# Fitting a nanobody to a helical surface

This site poses a chemical problem: greasy side chains lie among polar and charged ones, and a binder must cover the former without stranding the latter away from water. The target is a tetratricopeptide repeat-containing protein from Desulfovibrionaceae, possibly a single domain of it. Every structure and binding outcome here is computed rather than measured.

Target: MPELKAIADYNRRAMRAAGEGRLEQALLNLSMALRLAREIRRVQLESYSKGNMGLVYLMAGKRREAAVCFRLALQRAKTECGSDHPLCYALKNNIRKMSVRQRSAA

Starting nanobody: QVQLVESGGGLVQSGDSLRLSCTASGRDLSFLYMGWYRQAPGKRRELVADINDLGNTRYADSVKGRFTISRDNTKDTVYLQMNSLKPEDTAVYYCNAIIFHDFKRYWGKGTQVTVSS

Structure prediction before any mutation:
Amino acid sequence: MPELKAIADYNRRAMRAAGEGRLEQALLNLSMALRLAREIRRVQLESYSKGNMGLVYLMAGKRREAAVCFRLALQRAKTECGSDHPLCYALKNNIRKMSVRQRSAA
Amino acid sequence: QVQLVESGGGLVQSGDSLRLSCTASGRDLSFLYMGWYRQAPGKRRELVADINDLGNTRYADSVKGRFTISRDNTKDTVYLQMNSLKPEDTAVYYCNAIIFHDFKRYWGKGTQVTVSS
């Protein structure tokens, strides 16, 4: 299914770009992945891509946007994959890391 | 269809190192997560380490600082470098992967790691 391959490719390209510091390009690719995942009704890929978008926002210093992405992705991932899925664990960990940073600001 | 084949298990002494490999076969598939779980006799299967397609890693507390998970740049192989092995690490180690196309969890057949005192 070419849409599945495209979604995987967009995510991979996005996270490569993010690792190289090109965060705007990363967000563009993830927006395309999200649009395709929604169009083909693949909620798990939507959640995965949204979680990646959260990571990119966090790298960009946009903590509010990152938190929204992680929480939305986690809500859907719990329903679609079960709470024990690695995606759920990763999203919970990312949310916890953000909470620790807020707590330790003092 | 995804097939996972583990290798690198064996019998070693306490303090030794061992490197596990898991090779996945799947044409044009991207792996969301690859990782390692283990199950000791009479115990539940537990996470050891995993790594997502971004390179972000997760480790069980019992192995942090001793084990390192990595992925091959070819993206078909995941490794677990196990240093400072303890008898408590004795278990069957299972490779695990999740792919984009079906979001399903796939398991290898397992490889035995035995650490003697």
């Amino acid at each position: 299914m070419p849409e599945l391959k495209a979604i995987a490719d967009y995510n991979r390209r996005a996270m490569r770009a993010a690792g190289e510091g090109r965060l705007e390009q990363a967000l563009l690719n993830l927006s395309m992945a999200l649009r395709l995942a929604r169009e083909i009704r693949r909620v798990q890929l939507e959640s995965y891509s949204k979680g990646n978008m959260g990571l990119v926002y966090l790298m960009a210093g946009k903590r509010r946007e990152a938190a929204v992405c992680f929480r939305l992705a986690l809500q859907r991932a719990k329903t679609e994959c079960g709470s024990d899925h690695p995606l759920c664990y990763a999203l919970k960990n990312n949310i916890r890391k953000m909470s620790v940073r807020q707590r330790s600001a003092a | 269809q995804v097939q996972l084949v583990e290798s690198g298990g064996g019998l070693v002494q306490s303090g030794d190192s061992l490197r596990l490999s898991c090779t996945a076969s799947g044409r044009d598939l991207s792996f969301l997560y690859m990782g390692w779980y283990r199950q000791a006799p009479g115990k539940r299967r537990e996470l050891v380490a995993d790594i997502n397609d971004l390179g972000n890693t997760r480790y069980a507390d019992s192995v942090k600082g001793r084990f390192t998970i990595s992925r091959d740049n070819t993206k078909d192989t995941v490794y677990l470098q196990m240093n400072s092995l303890k008898p408590e690490d004795t278990a069957v180690y299972y490779c695990n992967a999740i792919i984009f196309h079906d979001f399903k969890r796939y398991w290898g057949k397992g490889t035995q790691v035995t650490v003697s005192s």

Numbering is sequential along each chain, and residues belong to the binder unless marked as the target's. Each step is compared with the working design, the best so far.

## CDR3 and CDR1

Problem 1. What follows from F to Y at position 100 and H to F at 101, both in CDR3?

Solution. The modelled interaction gets stronger, and this becomes the working design. The start has no reliable pose. Now Y100 lies against target A8, L45 and Y48, while F101 touches target L4 and hydrogen-bonds through its backbone to target R42. Both rings plausibly suit this largely nonpolar patch.

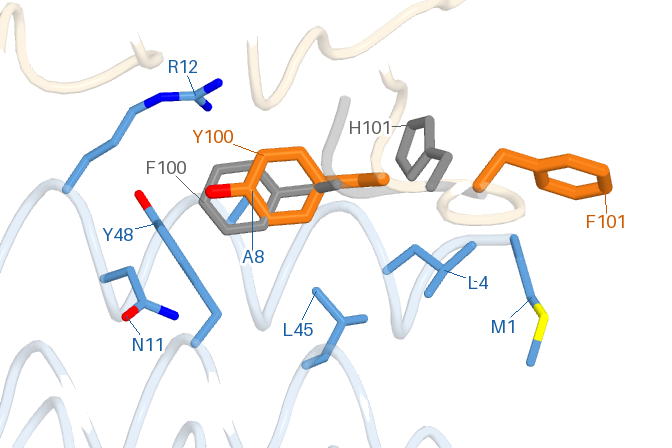
Substitutions to Y100 and F101 near target L4, A8, L45 and Y48, with old side chains gray, new ones orange and target residues blue. The close-ups each come from a single predicted structure, whose polar contacts are dashed; the discussion ignores those that don't recur across predictions.

Problem 2. What about L to V at position 32 (CDR1) and I to V at 98 (CDR3)?

Solution. The pair far outperforms in silico and is kept. V32 still meets target Y48, and V98 target H85 and P86. Although R58 leaves target P86, Y33, N52 and D53 all gain contact with target Y48, suggesting that smaller side chains let the loops settle closer.

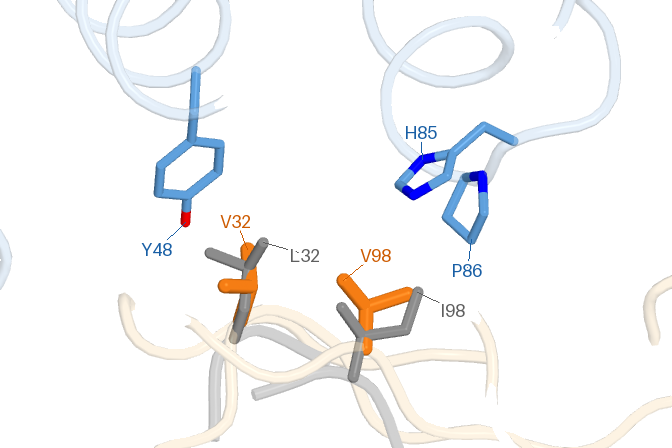
Substitutions to V32 and V98 beside target Y48, H85 and P86.

## CDR2 and the CDR3 rings

Problem 3. How does CDR2 take D to S at position 50, N to L at 52 and L to F at 54?

Solution. The modelled interaction gets much weaker. L52 cannot make N52's hydrogen bond to target Y48, and F54 keeps only M15 of L54's target partners N11, R12 and M15. D53 gains a salt bridge to target R12, but both it and Y33 lose interactions with target Y48.

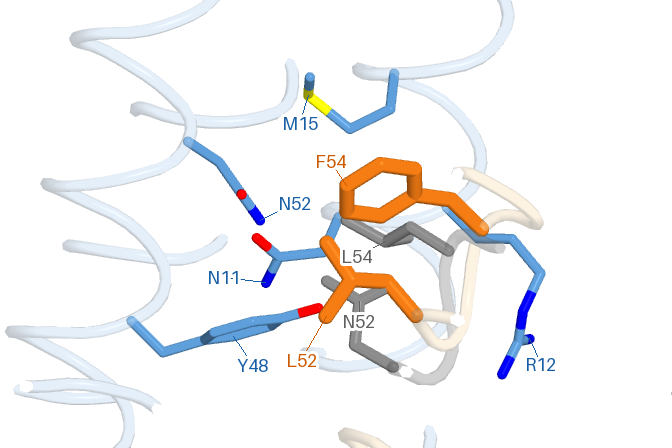
Substitutions to L52 and F54 near target R12, M15 and Y48.

Problem 4. What comes of D to G at position 50, Y to N at 100 and F to D at 103?

Solution. These are expected to reduce affinity sharply, and no reliable pose remains. F103 normally nestles among target Q44, L45, Y48, C81, H85 and L87. Burying a carboxylate there is probably costly, as is losing the Y100 ring.

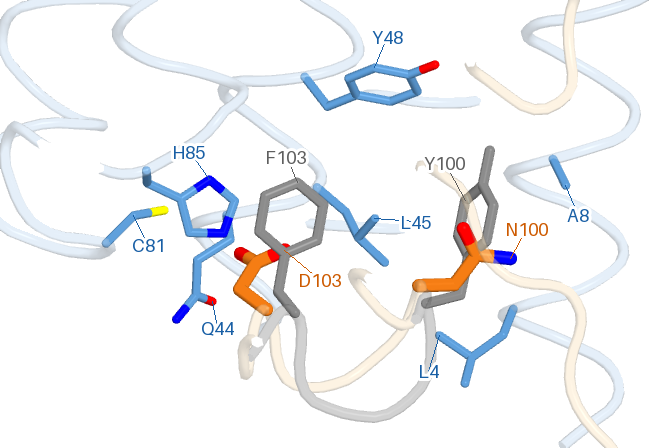
Substitutions to N100 and D103, overlaid on the earlier pose near target A8, L45 and H85.

Problem 5. What about L to P at position 54, F to Y at 101 and F to I at 103?

Solution. The variant underperforms badly in silico, with its placement uncertain. Isoleucine is greasy but lacks F103's flat face. Proline may also distort CDR2, so the cause is unresolved.

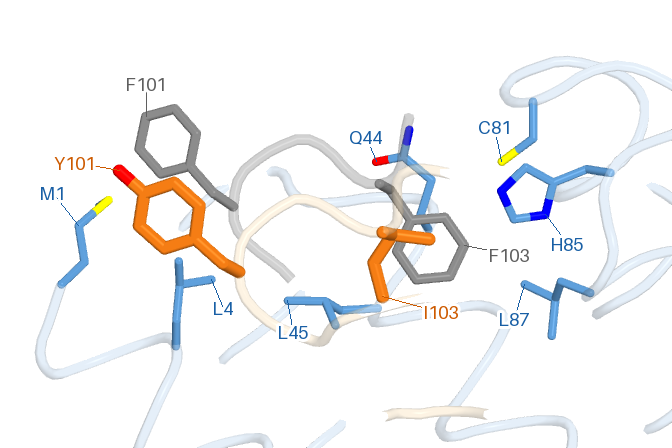
Substitutions to Y101 and I103 near target L4, L45 and H85.

Problem 6. What do S to D at position 30 and D to E at 53 do?

Solution. The modelled interaction is about as strong, and the working design stays. Both acids form salt bridges with target R12, while Y33 and N52 lose target Y48. Gains and losses may cancel.

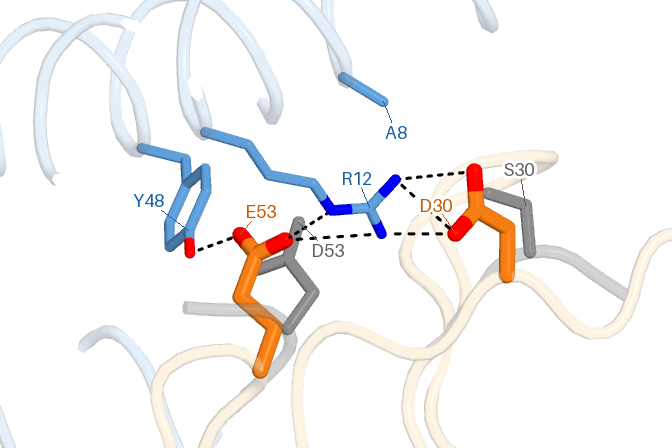
Substitutions to D30 and E53 beside target R12 and Y48.

Problem 7. What follows from V to L at position 32 and Y to M at 100?

Solution. A large reduction in affinity is expected. Both new residues keep their predecessors' partners, yet Y33, N52 and F103 all lose target Y48. A bulkier residue at 32 or a missing ring at 100 could unsettle that cluster.

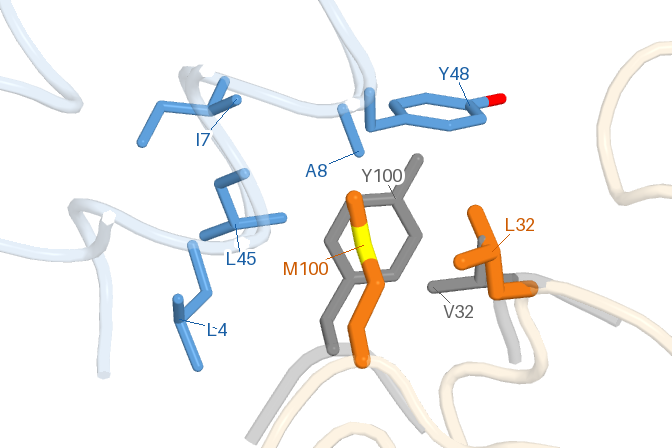
Substitutions to L32 and M100 near target A8, L45 and Y48.

Problem 8. How do T to W at position 57 and F to V at 103 fare?

Solution. They far underperform in silico, leaving no dependable pose. T57 has no steady target partner to lose, so suspicion falls on valine underfilling F103's site, though tryptophan could also interfere.

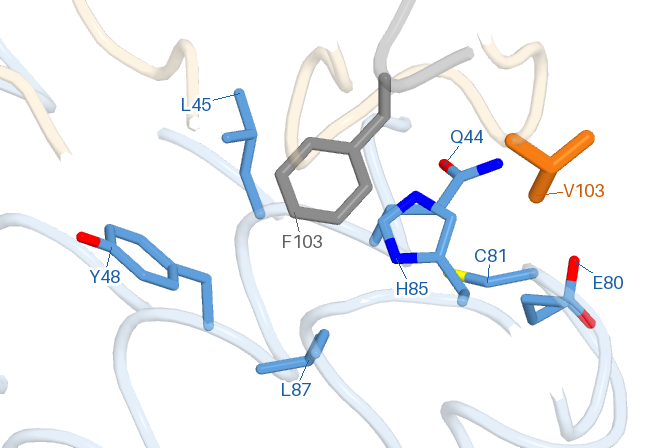
Substitution to V103, overlaid on the earlier pose among target L45, Y48, H85 and L87.

## The loops facing the target's helices

Problem 9. What happens with D to E at position 53 and L to Q at 54?

Solution. Expected affinity is essentially unchanged, and neither is kept. The longer E53 reaches target R12 while still bonding to target Y48, and S30 also bonds to that arginine. Against this, Q54 touches only target M15, and Y33 and N52 lose target Y48.

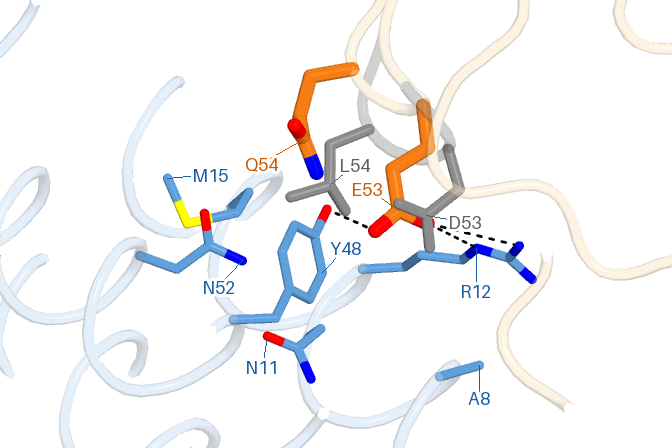
Substitutions to E53 and Q54 near target R12, M15 and Y48.

Problem 10. What about V to L at position 32 with Y to K at 100?

Solution. The modelled interaction weakens greatly. Step 7 also has L32 but retains a pose, whereas this variant does not. Lysine's charge probably suits target A8 and L45 even less than methionine does.

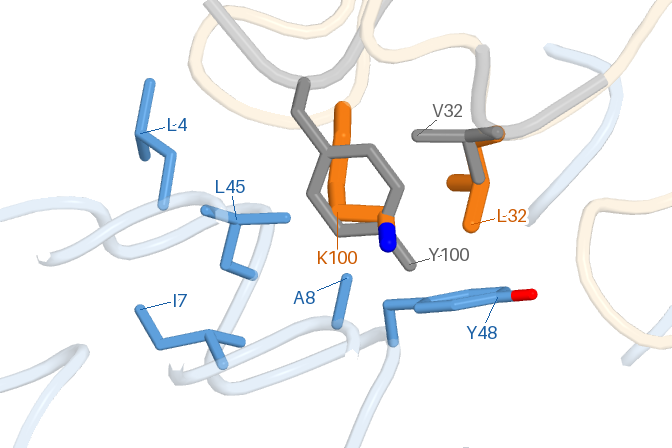
Substitutions to L32 and K100, overlaid on the earlier pose near target A8, L45 and Y48.

Problem 11. What results from D to G at position 50, L to P at 54 and Y to I at 100?

Solution. Affinity is expected to fall steeply, and no convincing pose emerges. Branched isoleucine may cover target A8 and L45 poorly, but glycine and proline could equally reshape CDR2.

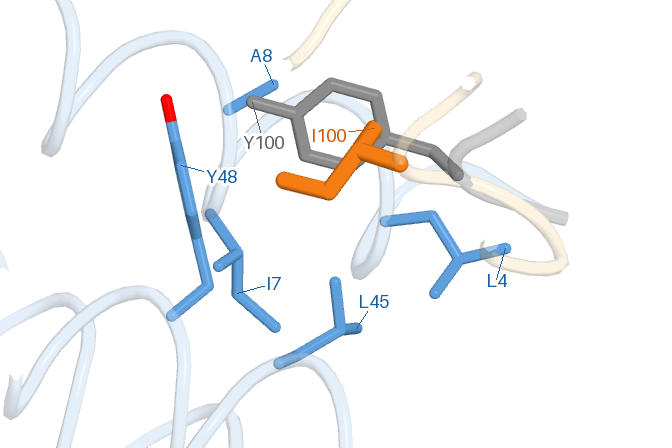
Substitution to I100 near target A8, L45 and Y48.

Problem 12. How do V to Y at position 32 and L to W at 54 perform?

Solution. They underperform severely in silico, without a settled pose. Large rings may crowd target Y48 and M15, where valine and leucine fit.

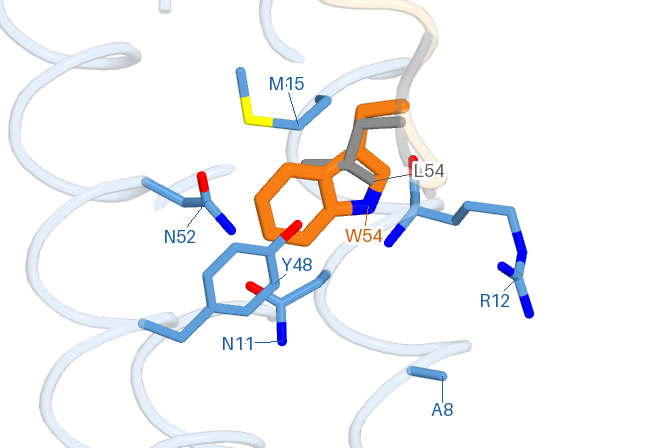
Substitution to W54, overlaid on the earlier pose beside target N11, R12 and M15.

Problem 13. What about D to N at position 53, Y to M at 100 and F to Y at 103?

Solution. The modelled interaction becomes far weaker and the pose unreliable. Y103 may bring an unpaired hydroxyl into a snug site, although losing the acid at 53 and the ring at 100 could also matter.

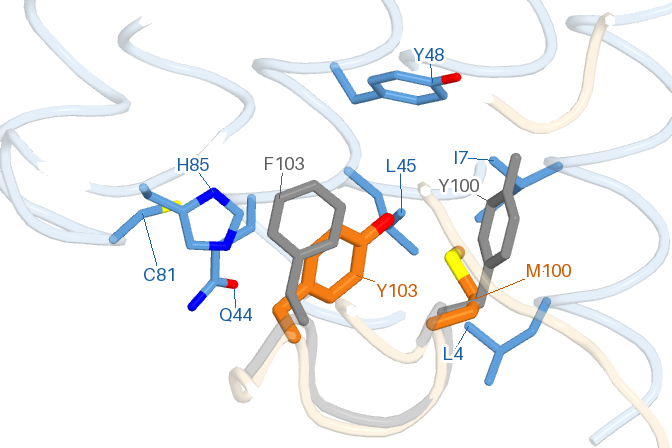
Substitutions to M100 and Y103, overlaid on the earlier pose near target L45, Y48 and H85.

## CDR2, the base of CDR3 and their neighbours

Problem 14. What comes of D to E at position 53, L to Q at 54 and N to I at 96?

Solution. The set is expected to enhance affinity and becomes the working design. E53 and Q54 behave much as in step 9, so I96 makes the difference. Like N96, it only grazes target P86, which explains little. Framework Y37 gains a hydrogen bond to the backbone of target D84, hinting at an indirect effect.

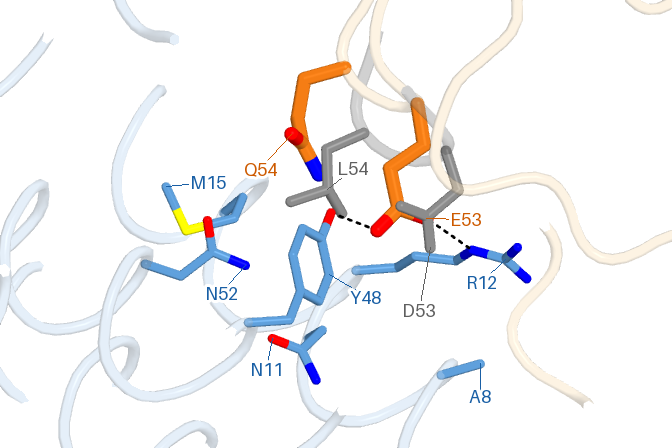
Substitutions to E53 and Q54 beside target R12, M15 and Y48.

Problem 15. What follows from E to Q at position 53, Y to L at 59 and I to H at 96?

Solution. The variant far underperforms in silico and has no trustworthy pose. Neutral glutamine cannot form E53's salt bridge to target R12, and the helpful I96 is gone too. Y59 has no steady contact to lose.

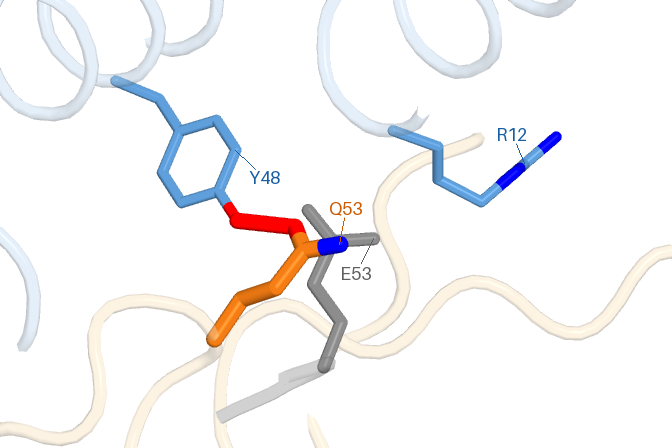
Substitution to Q53 near target R12 and Y48.

Problem 16. What about F to Y at position 31, V to K at 32 and E to D at 53?

Solution. Much lower affinity is expected, with no clear pose. Earlier working designs tolerate D53, so a likelier cause is long, charged K32 replacing compact valine against target Y48. Y31 may contribute.

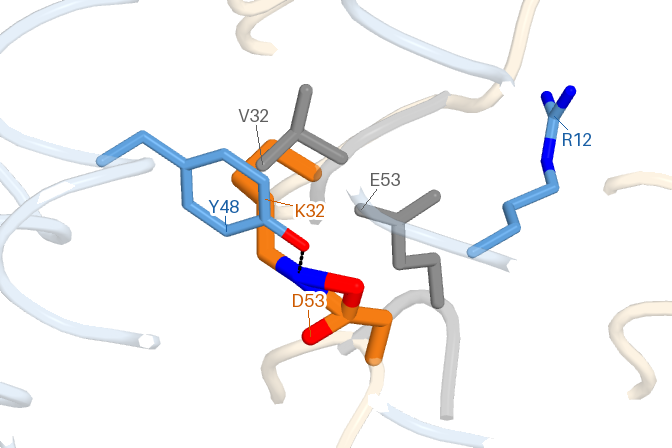
Substitutions to K32 and D53 near target R12 and Y48.

Problem 17. How do Y to R at position 33 and Y to F at 100 fare?

Solution. The modelled interaction is far weaker, and the pose becomes uncertain. Arginine probably suits Y33's nonpolar partners, target P86 and L87, poorly. The value of Y100's hydroxyl cannot be separated from this.

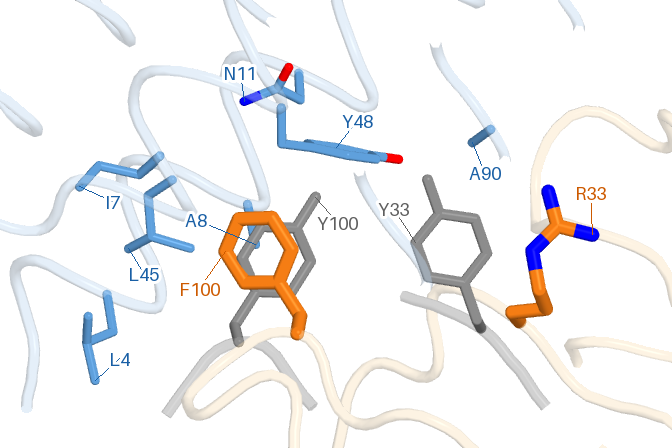
Substitutions to R33 and F100 near target A8, L45, Y48 and A90.

Problem 18. What do Q to N at position 54, D to E at 102 and F to L at 103 do?

Solution. They are expected to reduce affinity greatly. N54 keeps target M15, and E102 brushes target H85 instead of R42. L103 holds target H85 and L87 but loses Q44, L45 and Y48, suggesting that leucine cannot span the site. The backbone hydrogen bonds from positions 101 and 103 also vanish.

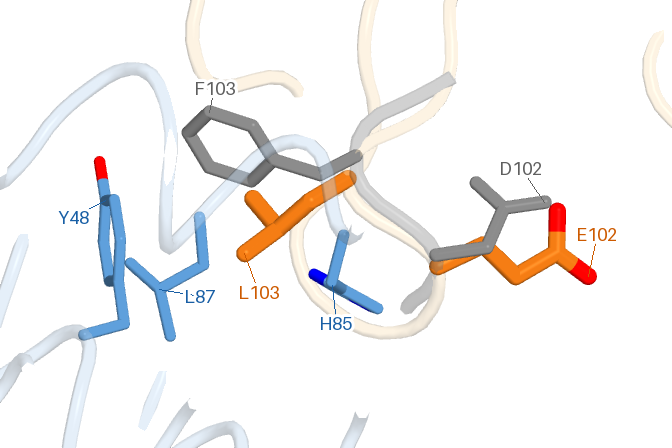
Substitutions to E102 and L103 near target Y48, H85 and L87, with the old binder overlaid on the new pose.

Problem 19. What about S to R at position 30, R to Y at 58 and Y to K at 100?

Solution. These underperform heavily in silico, leaving no reliable pose. R30 may repel target R12, which S30 hydrogen-bonds, and K100 again brings charge to a greasy patch. R58's grip on target P86, Y89 and A90 is also at stake.

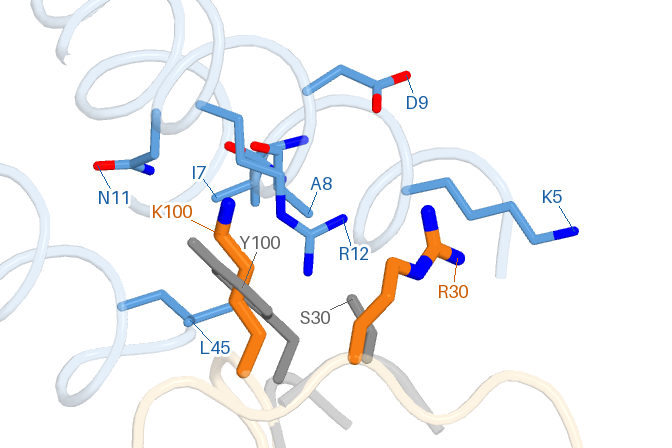
Substitutions to R30 and K100, overlaid on the earlier pose near target A8, R12 and L45.

## The whole interface

The best design comes from step 14. It carries V32, E53, Q54, I96, V98, Y100 and F101, far outperforms the start in silico, and has a confidently predicted interface.

Final nanobody: QVQLVESGGGLVQSGDSLRLSCTASGRDLSFVYMGWYRQAPGKRRELVADINEQGNTRYADSVKGRFTISRDNTKDTVYLQMNSLKPEDTAVYYCIAVIYFDFKRYWGKGTQVTVSS

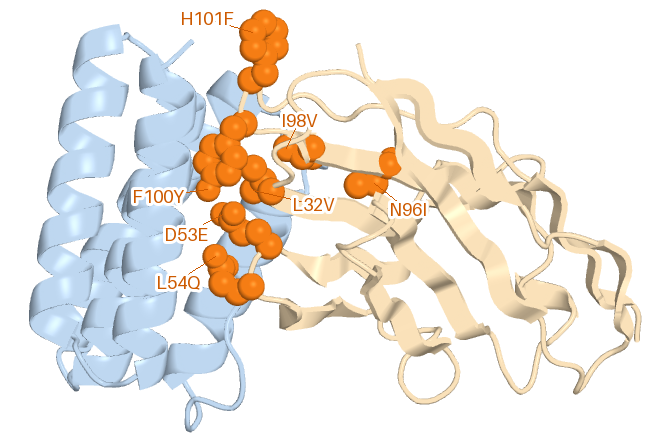
The final complex, with the target pale blue, the binder pale orange and side chains that differ from the start as orange spheres.

The predictions favor an aromatic core: F103 spanning target L45, Y48, H85 and L87, Y100 on target A8, L45 and Y48, and Y33 on target P86 and L87. Compact valines suit positions 32 and 98, and isoleucine suits 96. Around this core, E53 and S30 engage target R12, Y37 and R105 bond to target D84, and the backbones of F101 and F103 bond to target R42 and H85.

Most substitutions come in groups, so individual preferences remain inferences. The predictions argue against replacing F103 or Y100, enlarging position 32, and putting charge on the nonpolar patches or another arginine near target R12. Extra salt bridges to that arginine bring no clear predicted gain by themselves.